The target is a toxin from Chromatiaceae, possibly a single domain of it.

Target sequence: MIYRLSVQAEADLAEIWVYSAEQWNLEQADRYIDALLSRFEWLCENLLLWKPRPEITEGLYSYPQQSHVIYFRAQGDPPGLIEIVRVLHGRMEPARHL

Starting nanobody binder, numbered sequentially along the chain: QVQLQESGGGLVQPGGSLRLSCIASGRTSSPKVYGWFRQVPGKERTFVSGISLSDDSTYYVNSVKGRFTISRDRAKNTVYLQMNSLKPEDTAVYYCAAYQFSASQRYWGQGTQVTVSS

All structures and effects of sequence changes are computed predictions, not measurements.

Does the p.Lys32Tyr + p.Val33Tyr mutant bind more tightly than the starting binder? No, predicted binding is far weaker. In the binder's CDR1 loop, Lys32 rests against target Glu10, and Val33 against target Ala14 and Trp17. With two tyrosines there, no reliable binding arrangement emerges. The rings may be too bulky so close to the target helix, though either swap could be responsible. The starting binder remains the working design.

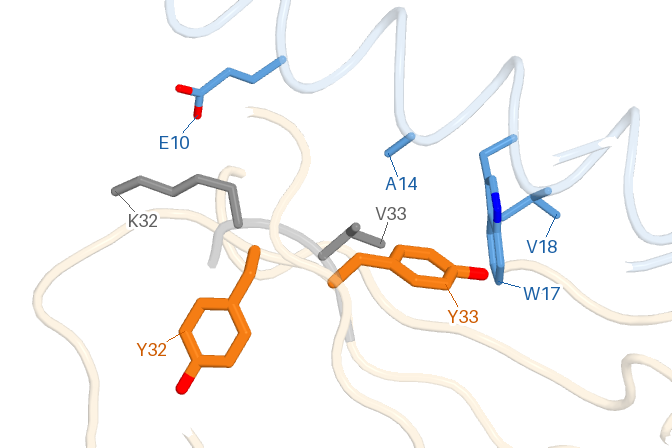
The p.Lys32Tyr + p.Val33Tyr swaps near target Glu10, Ala14 and Trp17, with old side chains gray, new ones orange and target residues blue. Dashes in these pictures mark polar contacts in a single prediction; the description keeps to bonds found in a majority of the models.

If we make p.Ser102Thr + p.Gln105Gly, do we lose affinity? No, a large gain is predicted. In CDR3, Ser102 grazes target Tyr3 and Leu5, whereas threonine grazes target Leu37. Neither residue at 105 makes a lasting contact. Elsewhere, binder Lys32 gains a salt bridge to target Glu10 and binder Phe37 reaches target Ala21, while binder Ser104 loses its hydrogen bond to target Asp34. The swapped residues' own contacts do not explain the gain, though glycine may let the loop settle differently. Both swaps enter the working design.

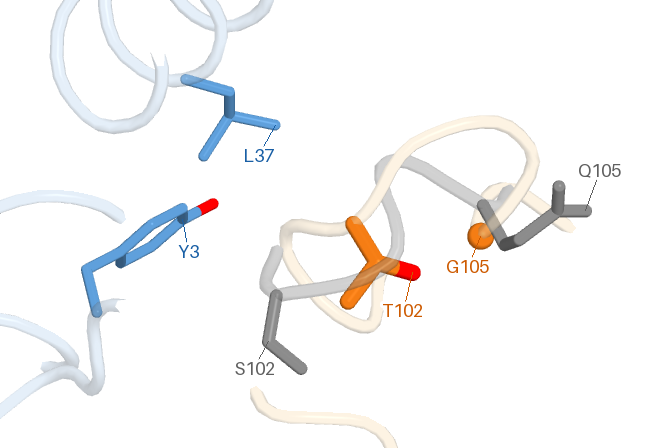
The p.Ser102Thr + p.Gln105Gly swaps, with target Tyr3 and Leu37.

Is p.Lys32His + p.Phe101Met worth making? Probably not, as binding is predicted to fall sharply. Binder Lys32 supplies the salt bridge to target Glu10, and Phe101 in CDR3 covers target Leu13, Ala14 and Ile33. The mutant cannot be placed on the target with confidence. Histidine is mostly uncharged and methionine lacks a flat ring, so both contacts could suffer. Neither swap is kept.

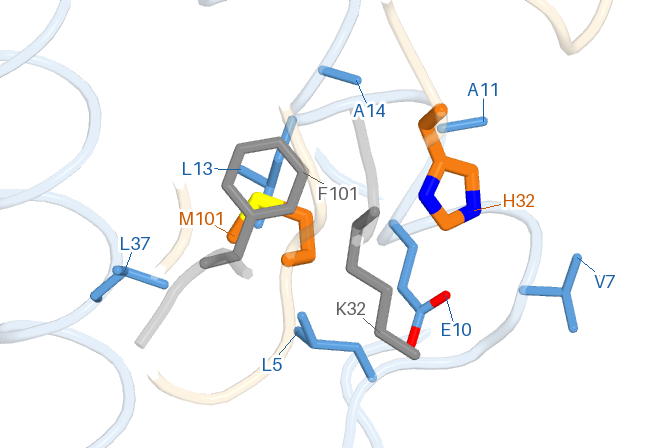
The p.Lys32His + p.Phe101Met swaps near target Glu10, Leu13 and Ala14.

Is p.Tyr59Ser + p.Phe101Tyr a help, a hindrance, or neither? A major hindrance, by prediction. Tyr59 in CDR2 lies against target Glu15 and Val18, which serine would struggle to reach. Tyrosine at binder position 101 would bring a hydroxyl to the nonpolar patch that phenylalanine covers. These explanations are tentative, because the mutant yields no dependable complex. The working design stands.

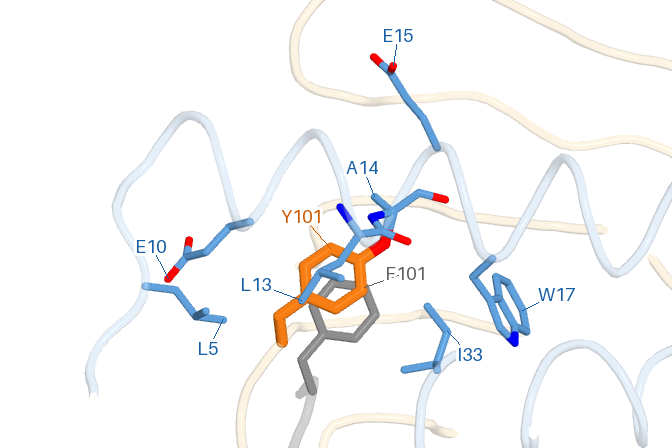
The p.Phe101Tyr swap near target Leu13, Ala14 and Ile33.

Does p.Tyr59Ala + p.Arg106Trp improve binding, or is it a liability? Neither, with predicted binding about the same. The binder shifts, and its position 59 trades target Glu15 and Val18 for Ala21 and Glu22. In CDR3, Arg106 has salt bridges to target Asp30 and Asp34, whereas tryptophan lies against target Trp17 and Leu26. Binder Lys32 also loses its salt bridge, while framework Phe47 gains target Trp17 and Leu26. New nonpolar packing may offset the lost charge pairs. The swaps are not adopted.

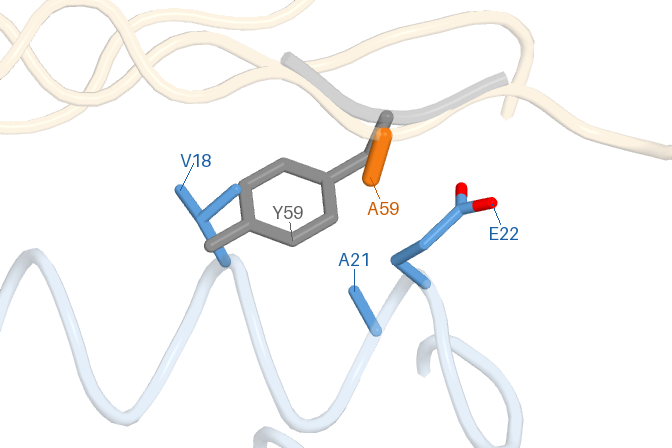
The p.Tyr59Ala swap near target Val18, Ala21 and Glu22, with the old binder laid onto the new pose.

Does p.Ser54Trp + p.Tyr59Lys bind the target more tightly than the working design? No, it is expected to bind much more weakly. In CDR2, Ser54 hydrogen-bonds to target Glu10, and Tyr59 covers target Glu15 and Val18. No trustworthy arrangement is found for the mutant. Tryptophan may crowd a site suited to serine, and lysine may replace the ring poorly despite the nearby acid. Both swaps are dropped.

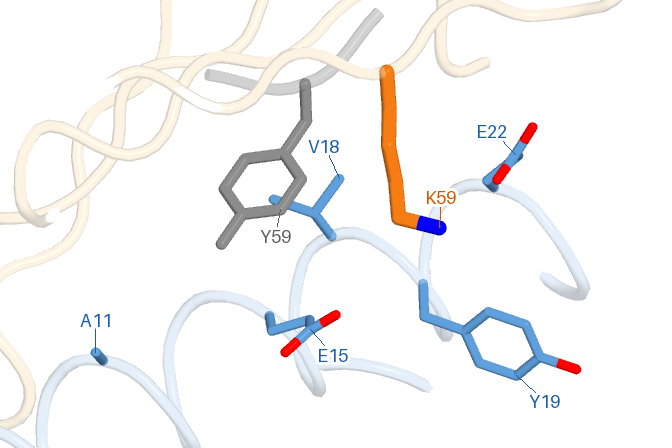
The p.Tyr59Lys swap near target Glu15, Val18 and Glu22.

Would p.Ala103Leu + p.Gly105Lys cost us affinity? Yes, predicted affinity falls steeply. Neither of these CDR3 positions touches the target consistently in the working design, yet the mutant has no convincing bound position. Contacts do not explain this, although larger side chains might disturb the loop's shape. The working design is unchanged.

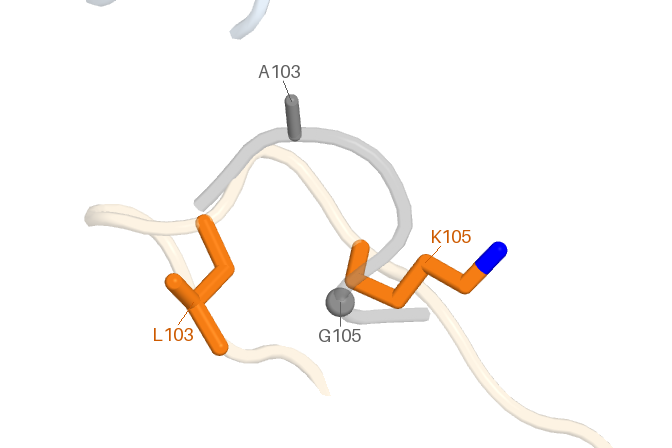
The p.Ala103Leu + p.Gly105Lys mutant laid onto the earlier design's pose, with no target residue close enough to draw.

What about p.Ser57Asn + p.Arg106Ser: is it worth it? Probably, yes, since a large gain in binding is predicted. Position 57 in CDR2 makes no regular contact before or after. Binder position 106 gives up its salt bridges to target Asp30 and Asp34, and serine hydrogen-bonds to Asp30 through both side chain and backbone. Binder Tyr99 now also touches target Asp30, and binder Ser54 touches target Ala11, while binder Val61 leaves target Glu22. A compact serine may allow a closer fit, but Asn57 could contribute indirectly. Both swaps join the working design.

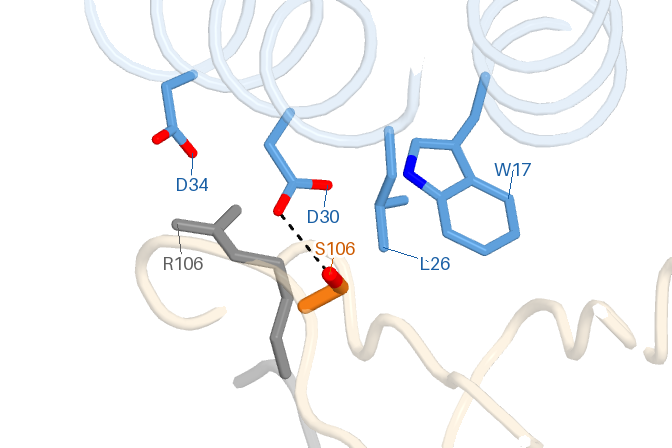
The p.Arg106Ser swap near target Trp17, Leu26, Asp30 and Asp34.

What is the verdict on p.Tyr99Pro + p.Ser106Thr: help, hindrance, or neither? A severe hindrance to predicted binding. Tyr99 in CDR3 touches target Trp17, Asp30 and Ile33 and hydrogen-bonds to Asp34, whereas proline keeps only Trp17. Binder Thr106 merely brushes target Asp30. The binder shifts, losing the bond from its Ser54 to target Glu10 and bringing its Asp55 near the like-charged target Glu15. Losing both polar anchors plausibly unseats the loop. Neither swap is retained.

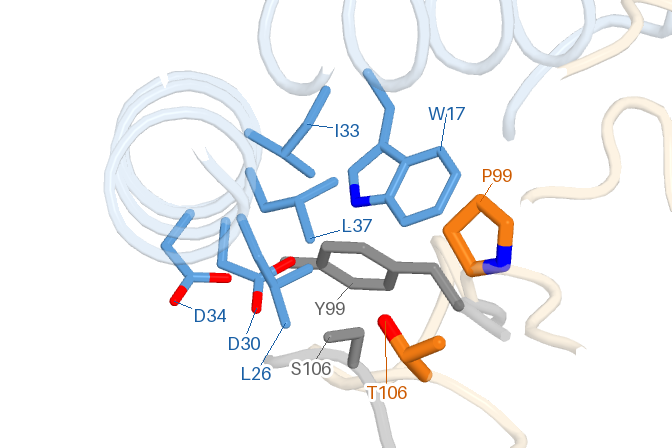
The p.Tyr99Pro + p.Ser106Thr swaps near target Trp17, Asp30, Ile33 and Asp34.

Is p.Ser54Glu + p.Gly105Arg an improvement or a liability? It is predicted to be a serious liability. Binder Glu54 touches target Val7, but replaces the hydrogen bond to target Glu10 with a close approach of two negative charges. In the working design, binder Gly105 now has a backbone hydrogen bond to target Asp34, and arginine loses it without finding another partner. Binder Ser106 also loses its backbone bond to target Asp30. Repulsion and a disturbed loop may both matter, and the swaps are discarded.

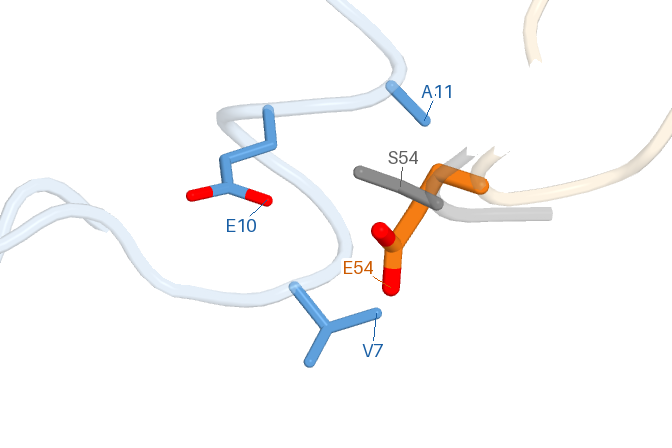
The p.Ser54Glu swap near target Val7, Glu10 and Ala11.

Is binding tighter with p.Ser54Gly + p.Phe101Leu than with the working design? No, modelled binding is much weaker. Glycine at binder position 54 gives up the hydrogen bond to target Glu10 and the contact with Ala11. Binder Leu101 touches target Glu10 and Leu13, but misses Ala14 and Ile33. Phenylalanine probably spans the gap between the target's helices better. The working design stays.

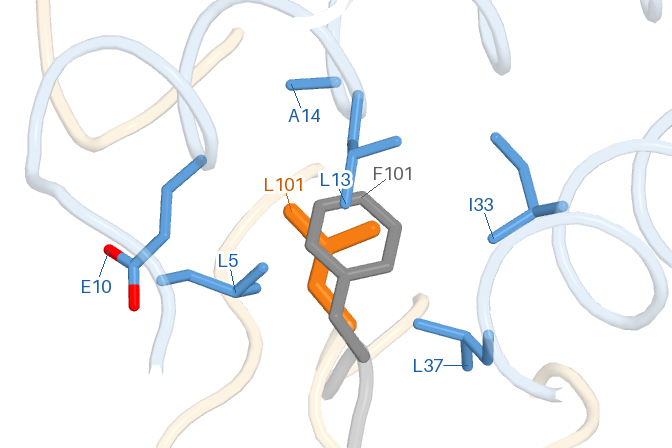
The p.Phe101Leu swap near target Glu10, Leu13, Ala14 and Ile33.

If we introduce p.Gly35Leu + p.Ser106Asn, does affinity drop? Yes, the predicted drop is large. Gly35 in CDR1 only skims target Trp17. Leucine presses against it, but binder Val33 loses that same partner, and binder Phe37 and Phe47 lose target Ala21 and Glu22, respectively. Binder Asn106 does not reproduce serine's bonds to target Asp30. The added bulk may prop the surfaces apart, and neither swap goes forward.

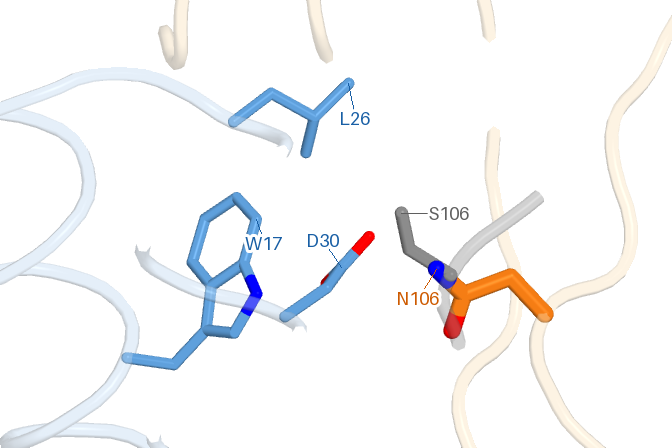
The p.Ser106Asn swap near target Trp17, Leu26 and Asp30.

Would p.Val33Phe + p.Tyr59His be worthwhile? Probably not, as binding is expected to weaken greatly. Binder Phe33 keeps target Ala14 and Trp17 and adds Val18, while binder His59 keeps target Val18 but loses Glu15. Binder Ser54 also lets go of target Glu10 and Ala11. One possibility is that the larger residue at 33 lifts neighbouring CDR2 away. The mutant is set aside.

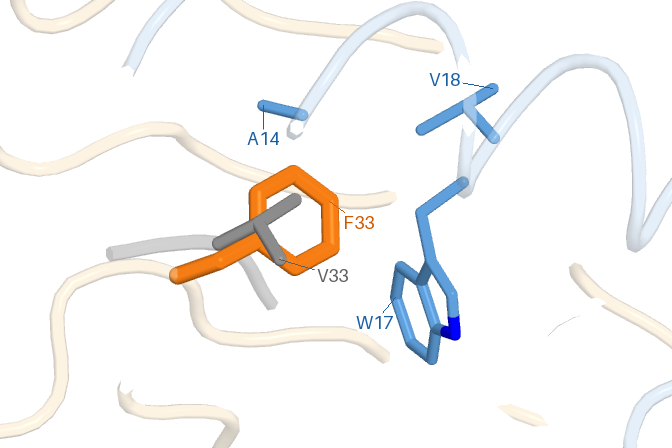
The p.Val33Phe swap near target Ala14, Trp17 and Val18.

Does p.Ser104Asn + p.Gly105Asp help, hinder, or do neither? It hinders predicted binding. Position 104 in CDR3 only grazes target Asp34 with either residue. Aspartate at binder position 105 exchanges glycine's backbone hydrogen bond for a negative charge beside that same target acid. This clash is the likelier cause, though the swaps are not tested apart. Ser104 and Gly105 remain in the working design.

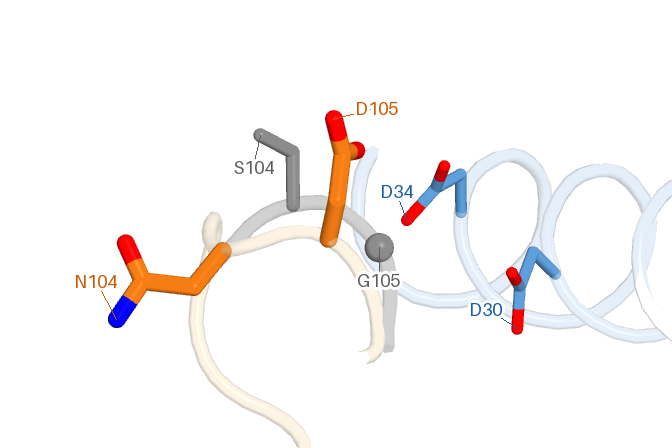
The p.Ser104Asn + p.Gly105Asp swaps near target Asp30 and Asp34.

Does p.Gly35Asn + p.Ser106Arg strengthen binding, or is it a liability? It is a major liability in the prediction. Binder Gly35 sits at the edge of target Trp17, and binder Ser106 bonds to target Asp30. The mutant gives no credible complex. Earlier designs accommodate Arg106, so crowding by Asn35 is a reasonable suspect, perhaps compounded by losing the serine. Neither swap is taken up.

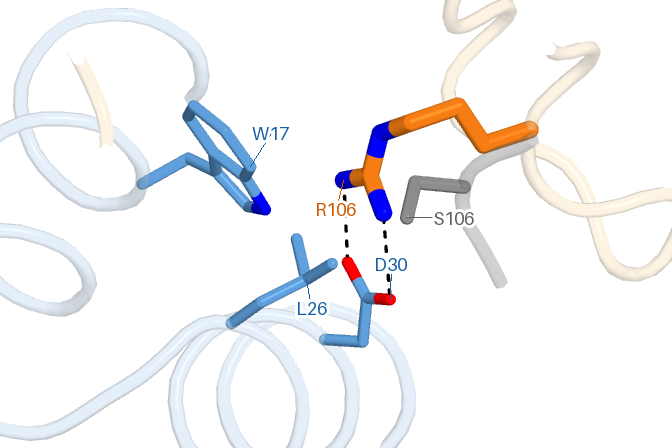
The p.Ser106Arg swap near target Trp17, Leu26 and Asp30.

Does p.Val33Leu + p.Ala103Gly hold the target more tightly than the working design? No, computed binding is far weaker. Binder Leu33 touches target Ala14 and Trp17 just as valine does, and binder position 103 now lightly brushes target Asp34 and Leu37 with either residue. Binder Ser54 loses target Ala11, while binder Val61 regains target Glu22. Such small changes do not explain so large a fall. The working design is kept.

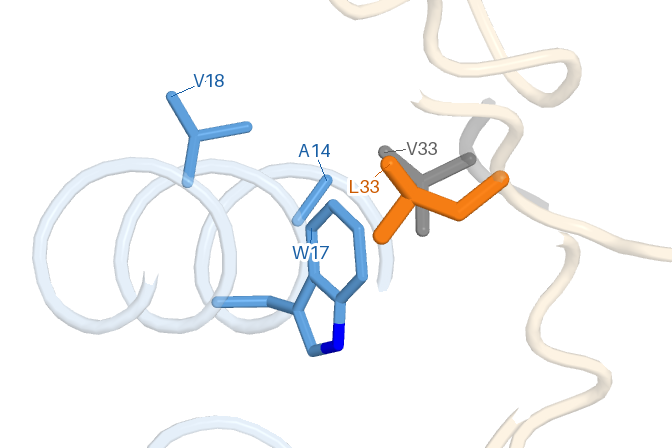
The p.Val33Leu swap near target Ala14, Trp17 and Val18.

Do we lose affinity with p.Ala103Leu + p.Ser106Leu? Yes, predicted affinity falls. Binder Leu103 makes firmer contact with target Asp34 and Leu37, and binder Leu106 reaches target Trp17. However, position 106 forfeits its hydrogen bonds to target Asp30, and binder Tyr99 loses touch with that aspartate too. The extra packing apparently fails to make up for these losses, so both swaps are left out.

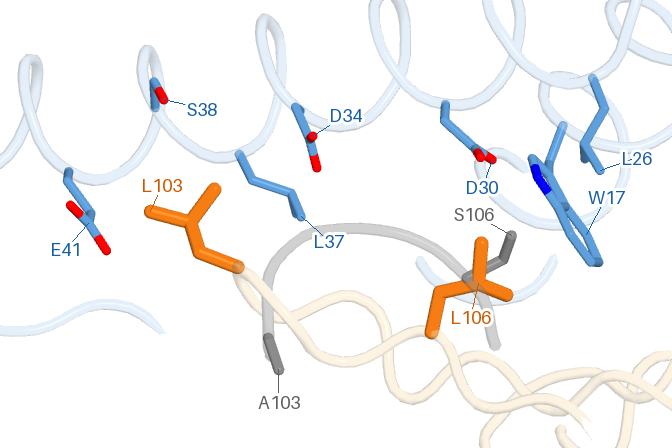
The p.Ala103Leu + p.Ser106Leu swaps near target Trp17, Asp30, Asp34 and Leu37.

Is p.Leu53Val + p.Tyr99Arg worth having? Probably, yes, as a gain in binding is predicted. Position 53 in CDR2 has no lasting contact either way. Binder Arg99 preserves tyrosine's packing against target Trp17 and Ile33, and replaces its hydrogen bond to target Asp34 with salt bridges to Asp30 and Asp34. Binder Ser106 adds a hydrogen bond to target Trp17. Arginine's hydrocarbon stem and charged tip seem to suit this mixed surface, though Val53 may share the credit. Both swaps enter the working design.

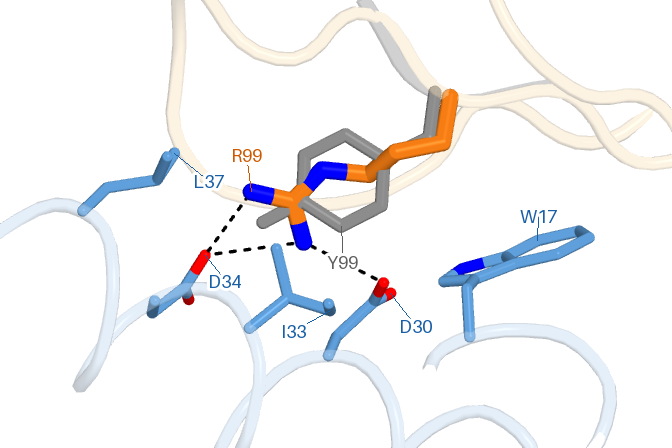
The p.Tyr99Arg swap near target Trp17, Asp30, Ile33 and Asp34.

Would you call p.Arg99Tyr + p.Ser106Arg a help, a hindrance, or neither? A hindrance to predicted binding. The salt bridges to target Asp30 and Asp34 pass from binder position 99 to 106, and Tyr99 again hydrogen-bonds to Asp34. Serine's hydrogen bonds to target Trp17 and Asp30 disappear, as does its contact with Leu26. Binder Ser54 loses target Glu10 and Ala11, and binder Ala97 loses target Trp17. The charge seems better placed at 99, where it leaves 106 free for serine. The working design stands.

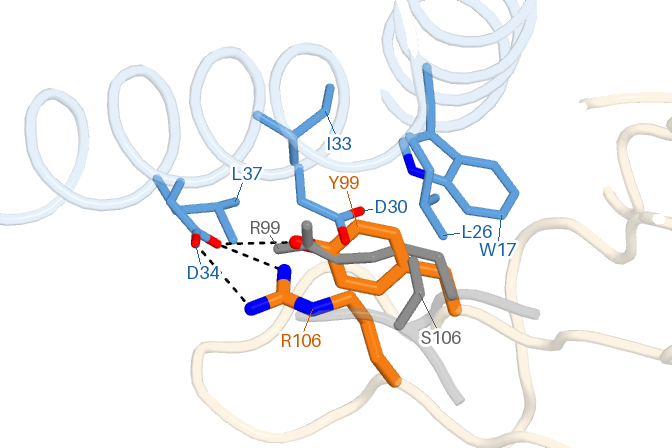
The p.Arg99Tyr + p.Ser106Arg swaps near target Trp17, Asp30 and Asp34.

The best design overall carries p.Leu53Val + p.Ser57Asn + p.Tyr99Arg + p.Ser102Thr + p.Gln105Gly + p.Arg106Ser. It has a confidently modelled interface and is predicted to bind far better than the starting binder.

Final sequence: QVQLQESGGGLVQPGGSLRLSCIASGRTSSPKVYGWFRQVPGKERTFVSGISVSDDNTYYVNSVKGRFTISRDRAKNTVYLQMNSLKPEDTAVYYCAARQFTASGSYWGQGTQVTVSS

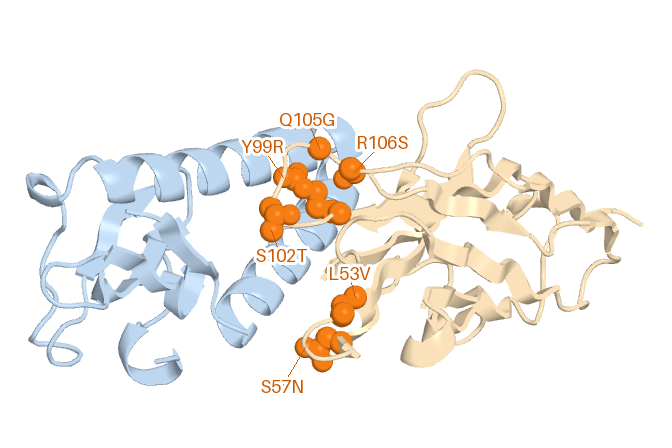
The whole final complex, with the target pale blue, the binder pale orange and side chains that differ from the start as orange spheres.

The predictions favor a binder that covers the nonpolar surface around target Trp17 and pairs with the acids on either side. Binder Val33 meets target Ala14 and Trp17, Phe101 spans target Leu13, Ala14 and Ile33, and Tyr59 covers target Glu15 and Val18. The framework's aromatic Phe37, Phe47 and Trp108 extend the coverage toward target Ala21, Glu22 and Leu26.

For target Glu10, the favored binder partners are a positive Lys32 and a small, hydrogen-bonding Ser54. For target Asp30 and Asp34, they are a long, positive Arg99, supported by compact Ser104, Gly105 and Ser106, which bond through side chains or backbone.

Because the swaps come in pairs, the warnings for single positions are inferences. The predictions argue against extra bulk at binder positions 33 and 35, replacing Phe101 or Gly105, giving up the hydrogen bonds of Ser106, and placing acidic side chains at 54 or 105, where they face the target's own acids.